Substitutions in a minibinder against a Deinococcus transposase IS110-like N-terminal domain-containing protein

Target, the transposase IS110-like N-terminal domain-containing protein from Deinococcus: MSEETFVGIDVSKARLDGAILPSGEIFAVDQTQDGLSTLLIRLSDVQPALVVVEATGGLEQAAMLALHDAGIPVSVLNPRQVRHFSRALGKHAKTDRIDAVLLARFAQTLHPPAQVPGDASQRALEALLARRR

Starting binder: SEELDRLLFLAIVKAVRYRYEARKAREDGDEEAYDEAMELYYAIIDDIKDIKREIRRVERAAQQ

In silico complex, binder last:
Amino acid sequence: MSEETFVGIDVSKARLDGAILPSGEIFAVDQTQDGLSTLLIRLSDVQPALVVVEATGGLEQAAMLALHDAGIPVSVLNPRQVRHFSRALGKHAKTDRIDAVLLARFAQTLHPPAQVPGDASQRALEALLARRR
Amino acid sequence: SEELDRLLFLAIVKAVRYRYEARKAREDGDEEAYDEAMELYYAIIDDIKDIKREIRRVERAAQQ
Repeated sequence: MSEETFVGIDVSKARLDGAILPSGEIFAVDQTQDGLSTLLIRLSDVQPALVVVEATGGLEQAAMLALHDAGIPVSVLNPRQVRHFSRALGKHAKTDRIDAVLLARFAQTLHPPAQVPGDASQRALEALLARRR
Repeated sequence: SEELDRLLFLAIVKAVRYRYEARKAREDGDEEAYDEAMELYYAIIDDIKDIKREIRRVERAAQQ
């Protein structure tokens, strides 16, 4: 049987940390236009069935819109959902790479519905693209 | 330039989208949709090459 691929992305101000299941591959890109381009190209090679991102005070919105506009299914989780899932699994992990793995596992296990970005995501992406970095 | 960098990003977004559309068409057994998506993909790949070439030209001119 073919296996579907799932991606989790943990977002911070400076970085996007990703994990790919079932392969277990970990990666990181900068929260910049170049980093978003690198993310999109990598995910076009991976062809994930779903990408899951945790809401992080709006920092996730540029990535969400970029993924959506590229046709990549994306779901944004609130921190409460992630915390409840982590407790259900009994996770002990404490690093950002482990957080991305948890998000990928959420996608793999629960298949949350893909979401359509709102207007705030458009403004976030435009702001990111206007920055020179 | 900022405009060329933005055009490159948007072209990459389109290229990724066409690849996803092609994969879904193949999974659905829709060969016509697959061929259409791949045609668009290769066209945008050519556009990306042109944009990258122009970016390099502008950068070289700025360094003279």

All structures and binding changes described here are computational predictions, not experimental observations.

(1) As a result of changing binder D to E at position 5, V to I at 16, R to I at 17 and R to P at 19, predicted affinity falls sharply. In the starting design, binder V16 rests against target L40, S44, A70 and I72, while binder R17 and R19 hydrogen-bond to the target backbone. The variant cannot be placed reliably. Proline may distort the binder's first helix, which carries all these positions.

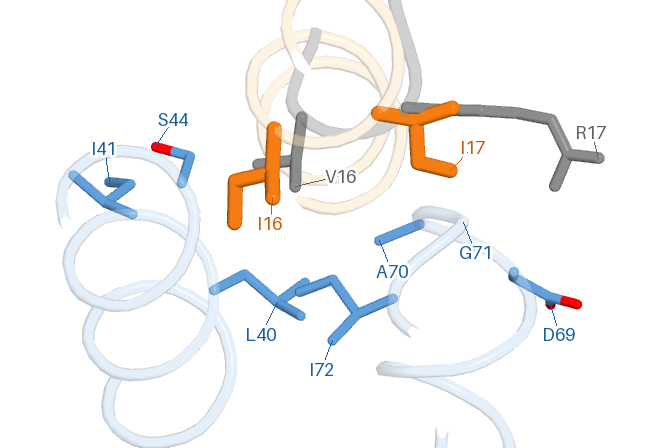
V to I at 16 and R to I at 17, overlaid on the earlier pose, with old side chains gray, new ones orange and target residues, including L40, D69 and A70, blue. Throughout, dashed lines are the polar contacts of just the one model drawn; the discussion ignores those that don't recur across predictions.

(2) S to G at position 1, V to S at 16, and R to L at both 17 and 23 give a prediction of much weaker binding. Binder S1 has no stable contact, but binder R23 hydrogen-bonds to target Q47. The new contacts are uncertain, although serine offers less nonpolar surface than valine, and leucine cannot form side-chain hydrogen bonds.

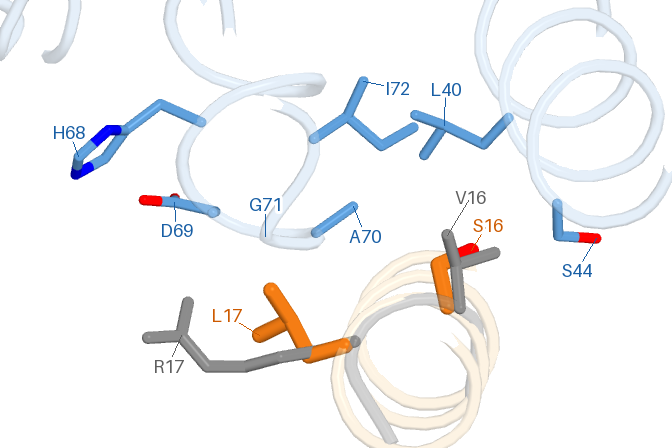
V to S at 16 and R to L at 17, overlaid on the earlier pose, near target L40, D69 and A70.

(3) Once E to K at position 2 and F to L at 9 are in place, the binder is predicted to bind more loosely. Binder E2 originally forms a salt bridge with target R132, and binder F9 lies against target Q33, L36, S37, L40, L125 and L129. No dependable pose emerges, so charge repulsion and reduced packing both remain possible causes.

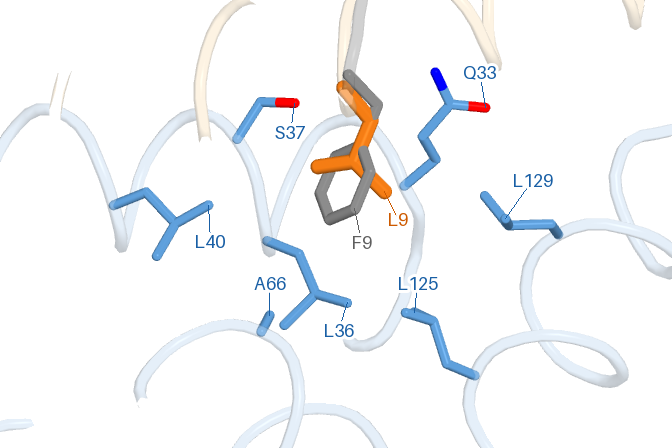
F to L at 9, with target Q33, L36, L40 and L129.

(4) If we introduce V to P at position 13 and Y to R at 20, we expect far looser binding. Binder V13 contacts target D69 and A70, and binder Y20 covers target loop residues Q47, P48, G71, I72 and P73. The variant's placement is unresolved, but proline plausibly disrupts the helix, and arginine puts a charge where a ring had packed.

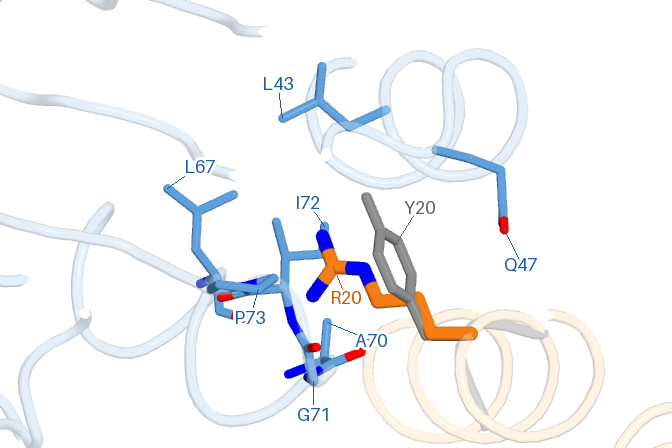
Y to R at 20, overlaid on the earlier pose, near target Q47, I72 and P73.

(5) If V to I at position 16 and Y to N at 20 are made, predicted binding goes down steeply. The model gives no trustworthy arrangement. Asparagine is probably too small and polar to replace the ring against the target loops, and isoleucine may crowd the site beside target L40 and I72.

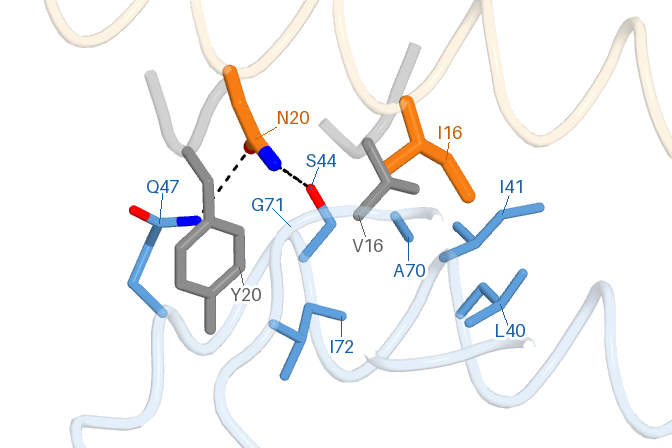
Y to N at 20 and V to I at 16, with target L40, Q47 and I72.

(6) Modeling suggests that E to F at position 2 and R to Y at 17 greatly loosen binding relative to the best design so far, still the starting sequence. Phenylalanine cannot keep the salt bridge to target R132, and tyrosine may not reproduce the hydrogen bond from binder R17 to the backbone of target D69. Neither new ring can be located with confidence.

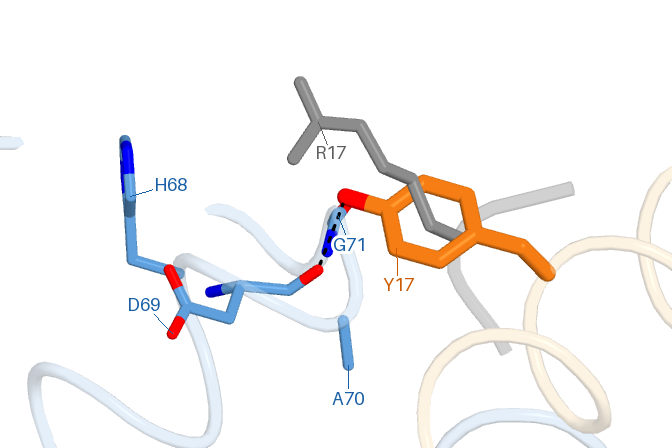
R to Y at 17, with target H68, D69, A70 and G71.

(7) As a result of V to M at position 16, R to L at 19, Y to N at 20 and E to D at 31, predicted affinity declines. Binder E31 has no persistent contact, whereas binder R19 bonds to the backbone of target S44 and pairs with target D45. Losing that arginine or the neighboring ring could matter, but no reliable pose is available to show it.

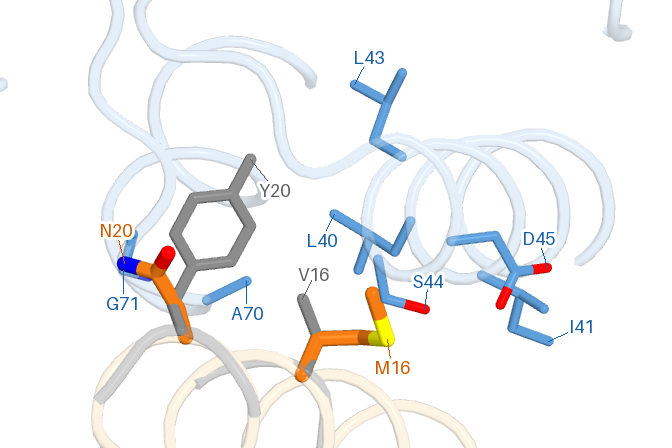
V to M at 16 and Y to N at 20, overlaid on the earlier pose, near target L40, S44 and A70.

(8) For D to E at position 5 and Y to F at 20, the prediction is much tighter binding. Binder E5 keeps the backbone hydrogen bond to target Q33. Binder F20 gives up tyrosine's hydrogen bond to the backbone of target P48 and packs against target L43, Q47, P48 and I72, while binder F9 loses contact with target S37. Without a hydroxyl, the ring may settle better into this largely nonpolar site, although its effect is not isolated. Both substitutions are carried forward.

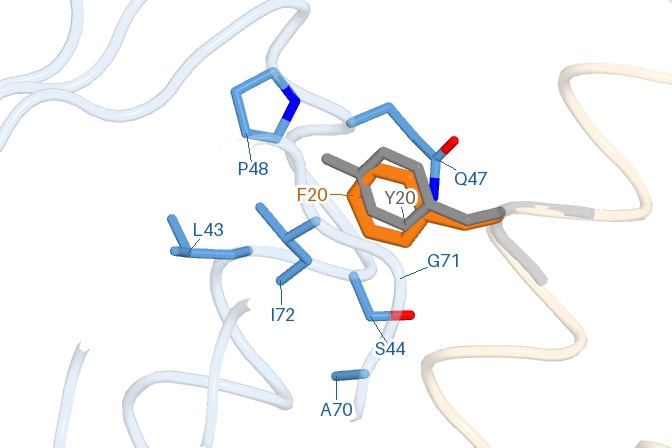
Y to F at 20, with target L43, Q47, P48 and I72.

(9) Once V to R at position 13, V to S at 16, R to M at 17 and F to M at 20 are introduced, the binder is expected to bind far more loosely. The original residues at 13, 16 and 17 all meet target A70. The new geometry is undetermined, but exchanging compact valines for polar side chains and removing the ring probably undermines this close packing.

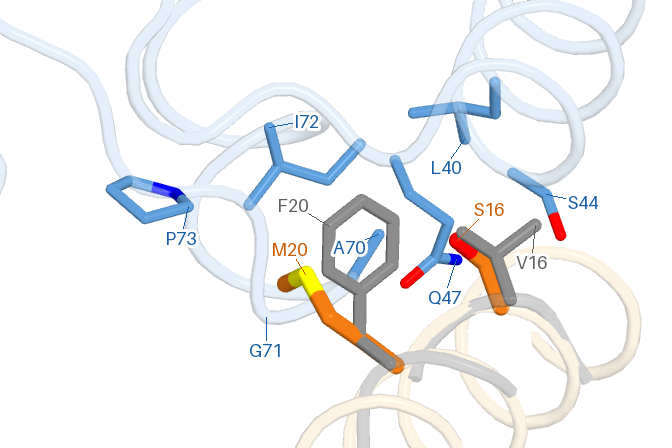
F to M at 20 and V to S at 16, overlaid on the earlier pose, near target L40, A70 and I72.

(10) If we introduce E to R at position 5 and F to N at 20, the model gives much looser binding. Binder R5 retains the backbone hydrogen bond to target Q33. Binder N20 hydrogen-bonds to target Q47 and the backbone of target A70, but the ring's packing is gone. The new polar contacts appear to be poor compensation for it.

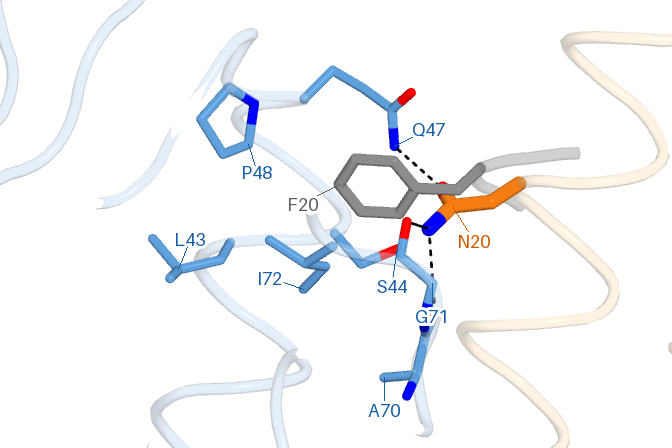
F to N at 20, with target L43, Q47, A70 and I72.

(11) If E to S at position 2, E to N at 5, V to L at 16 and R to M at 17 are made, computed binding goes down markedly. Binder E2 only grazes target A130 in the best design so far, so its loss is a less likely cause. Leucine may fit the valine site poorly, and methionine lacks arginine's hydrogen-bond donors, though the variant has no credible pose to confirm either idea.

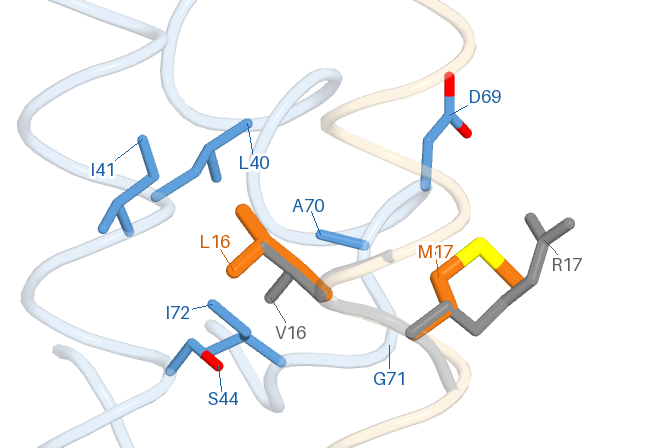
V to L at 16 and R to M at 17, overlaid on the earlier pose, near target L40, D69 and A70.

(12) The modeled complex suggests that Y to H at position 41 and I to M at 44 tighten binding relative to the best design so far. Both positions lie in the binder's second helix, with no stable target contact before or after, and binder R19 loses its salt bridge to target D45. The contacts do not explain the gain. Both substitutions are retained.

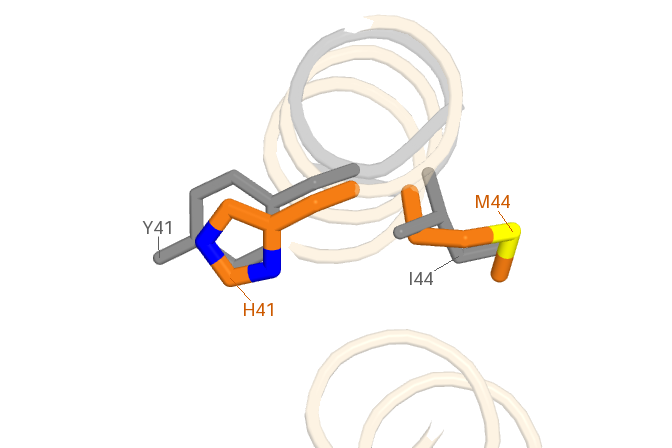
Y to H at 41 and I to M at 44, with no target residue near enough to draw.

(13) As a result of E to A at position 2, F to Y at 9, E to R at 39 and I to A at 45, predicted affinity rises. Binder Y9 keeps target Q33 and L129 but no longer packs against target L36, L40 or L125, while binder R6 gains contact with target L129. Binder A2 only brushes target R132, and binder positions 39 and 45, in the second helix, make no lasting contact. The source of the gain is unclear, and all four substitutions are carried forward.

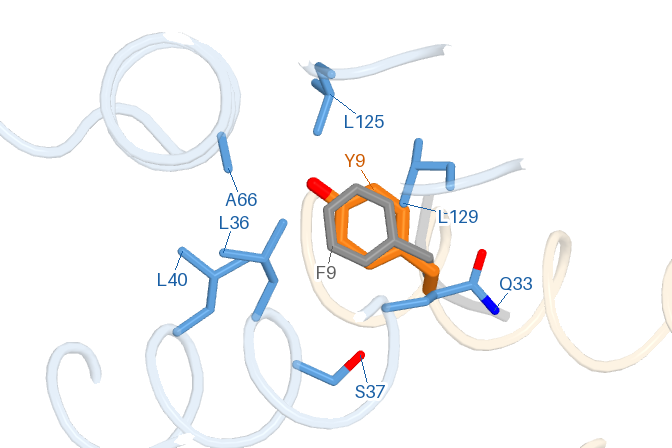
F to Y at 9, with target Q33, L36, L125 and L129.

(14) For R to I at position 17 and R to N at 23, the prediction is far weaker binding. In the best design so far, binder R17 hydrogen-bonds to the backbone of target D69, and binder R23 to that of target Q47 and P48. The shorter replacements probably cannot supply these bonds, although their placement is uncertain.

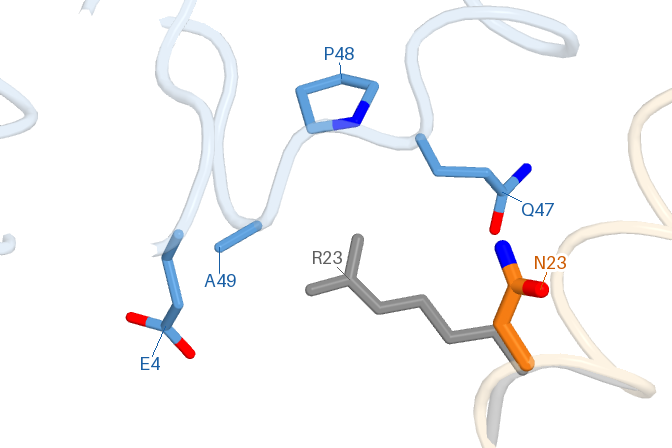
R to N at 23, overlaid on the earlier pose, near target Q47, P48 and A49.

(15) Once R to D at position 19 and F to Y at 20 are in place, the binder is predicted to bind much more loosely. Binder D19 replaces arginine's packing against target Q47 with hydrogen bonds to target S44 and Q47. Binder Y20 regains the bond to the backbone of target P48 but loses target L43, and binder R17 adds contacts with target H68 and G71. The result fits a preference for phenylalanine, although an acid near target D45 may also be unfavorable.

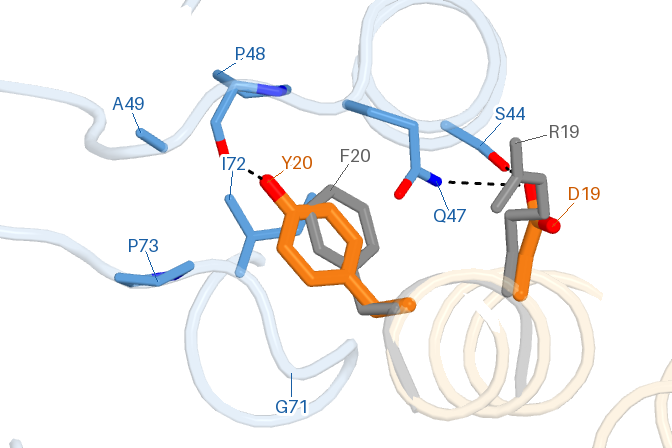
F to Y at 20 and R to D at 19, with target S44, Q47, P48 and I72.

(16) If we introduce F to V at position 20 and R to W at 23, we expect far looser binding. Binder V20 scarcely reaches the site the ring filled. Binder W23 lies against target Q47 without arginine's hydrogen bonds to the backbone. Other contacts shift: binder V16 trades target I72 for I41, and binder R19 again pairs with target D45. The gains apparently do not offset the losses at the target loops.

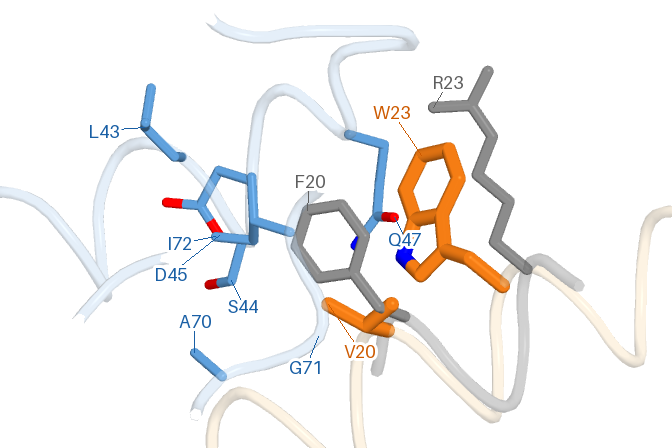
F to V at 20 and R to W at 23, with target L43, Q47 and I72.

The best design overall is variant 13, which includes the substitutions of variants 8 and 12 and is predicted to bind far more tightly than the starting design, with a confidently modeled interface.

Final binder: SAELERLLYLAIVKAVRYRFEARKAREDGDEEAYDEAMRLHYAMADDIKDIKREIRRVERAAQQ

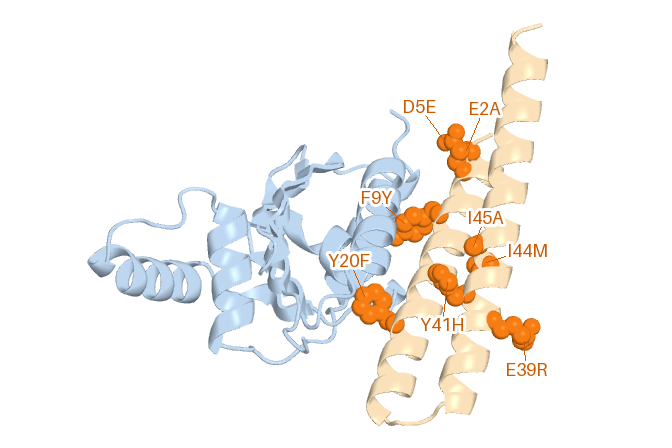
The final complex, with the target pale blue, the binder pale orange and side chains that differ from the start as orange spheres.

For this target, the predictions favor a single binding helix with a nonpolar center. The best-supported preference is F at binder position 20, against target L43 and the loops bearing P48 and I72. Compact side chains accompany it, with binder V13 and V16 around target A70 and the untested binder I12 against target I41. Arginines at binder positions 17 and 23 provide long hydrogen-bond donors to the target backbone, and binder R19 rests on target Q47. Near the start of the helix, binder E5 bonds to target Q33 through the backbone, binder R6 pairs with target E126, and an aromatic ring at binder position 9 meets target Q33 and L129. The salt bridge from binder position 2 appears dispensable.

The predictions disfavor proline in this helix, replacement of the central valines or of binder R17 and R23, and smaller or more polar residues at position 20, even when these add hydrogen bonds. Because every variant combines substitutions, each positional preference remains an inference.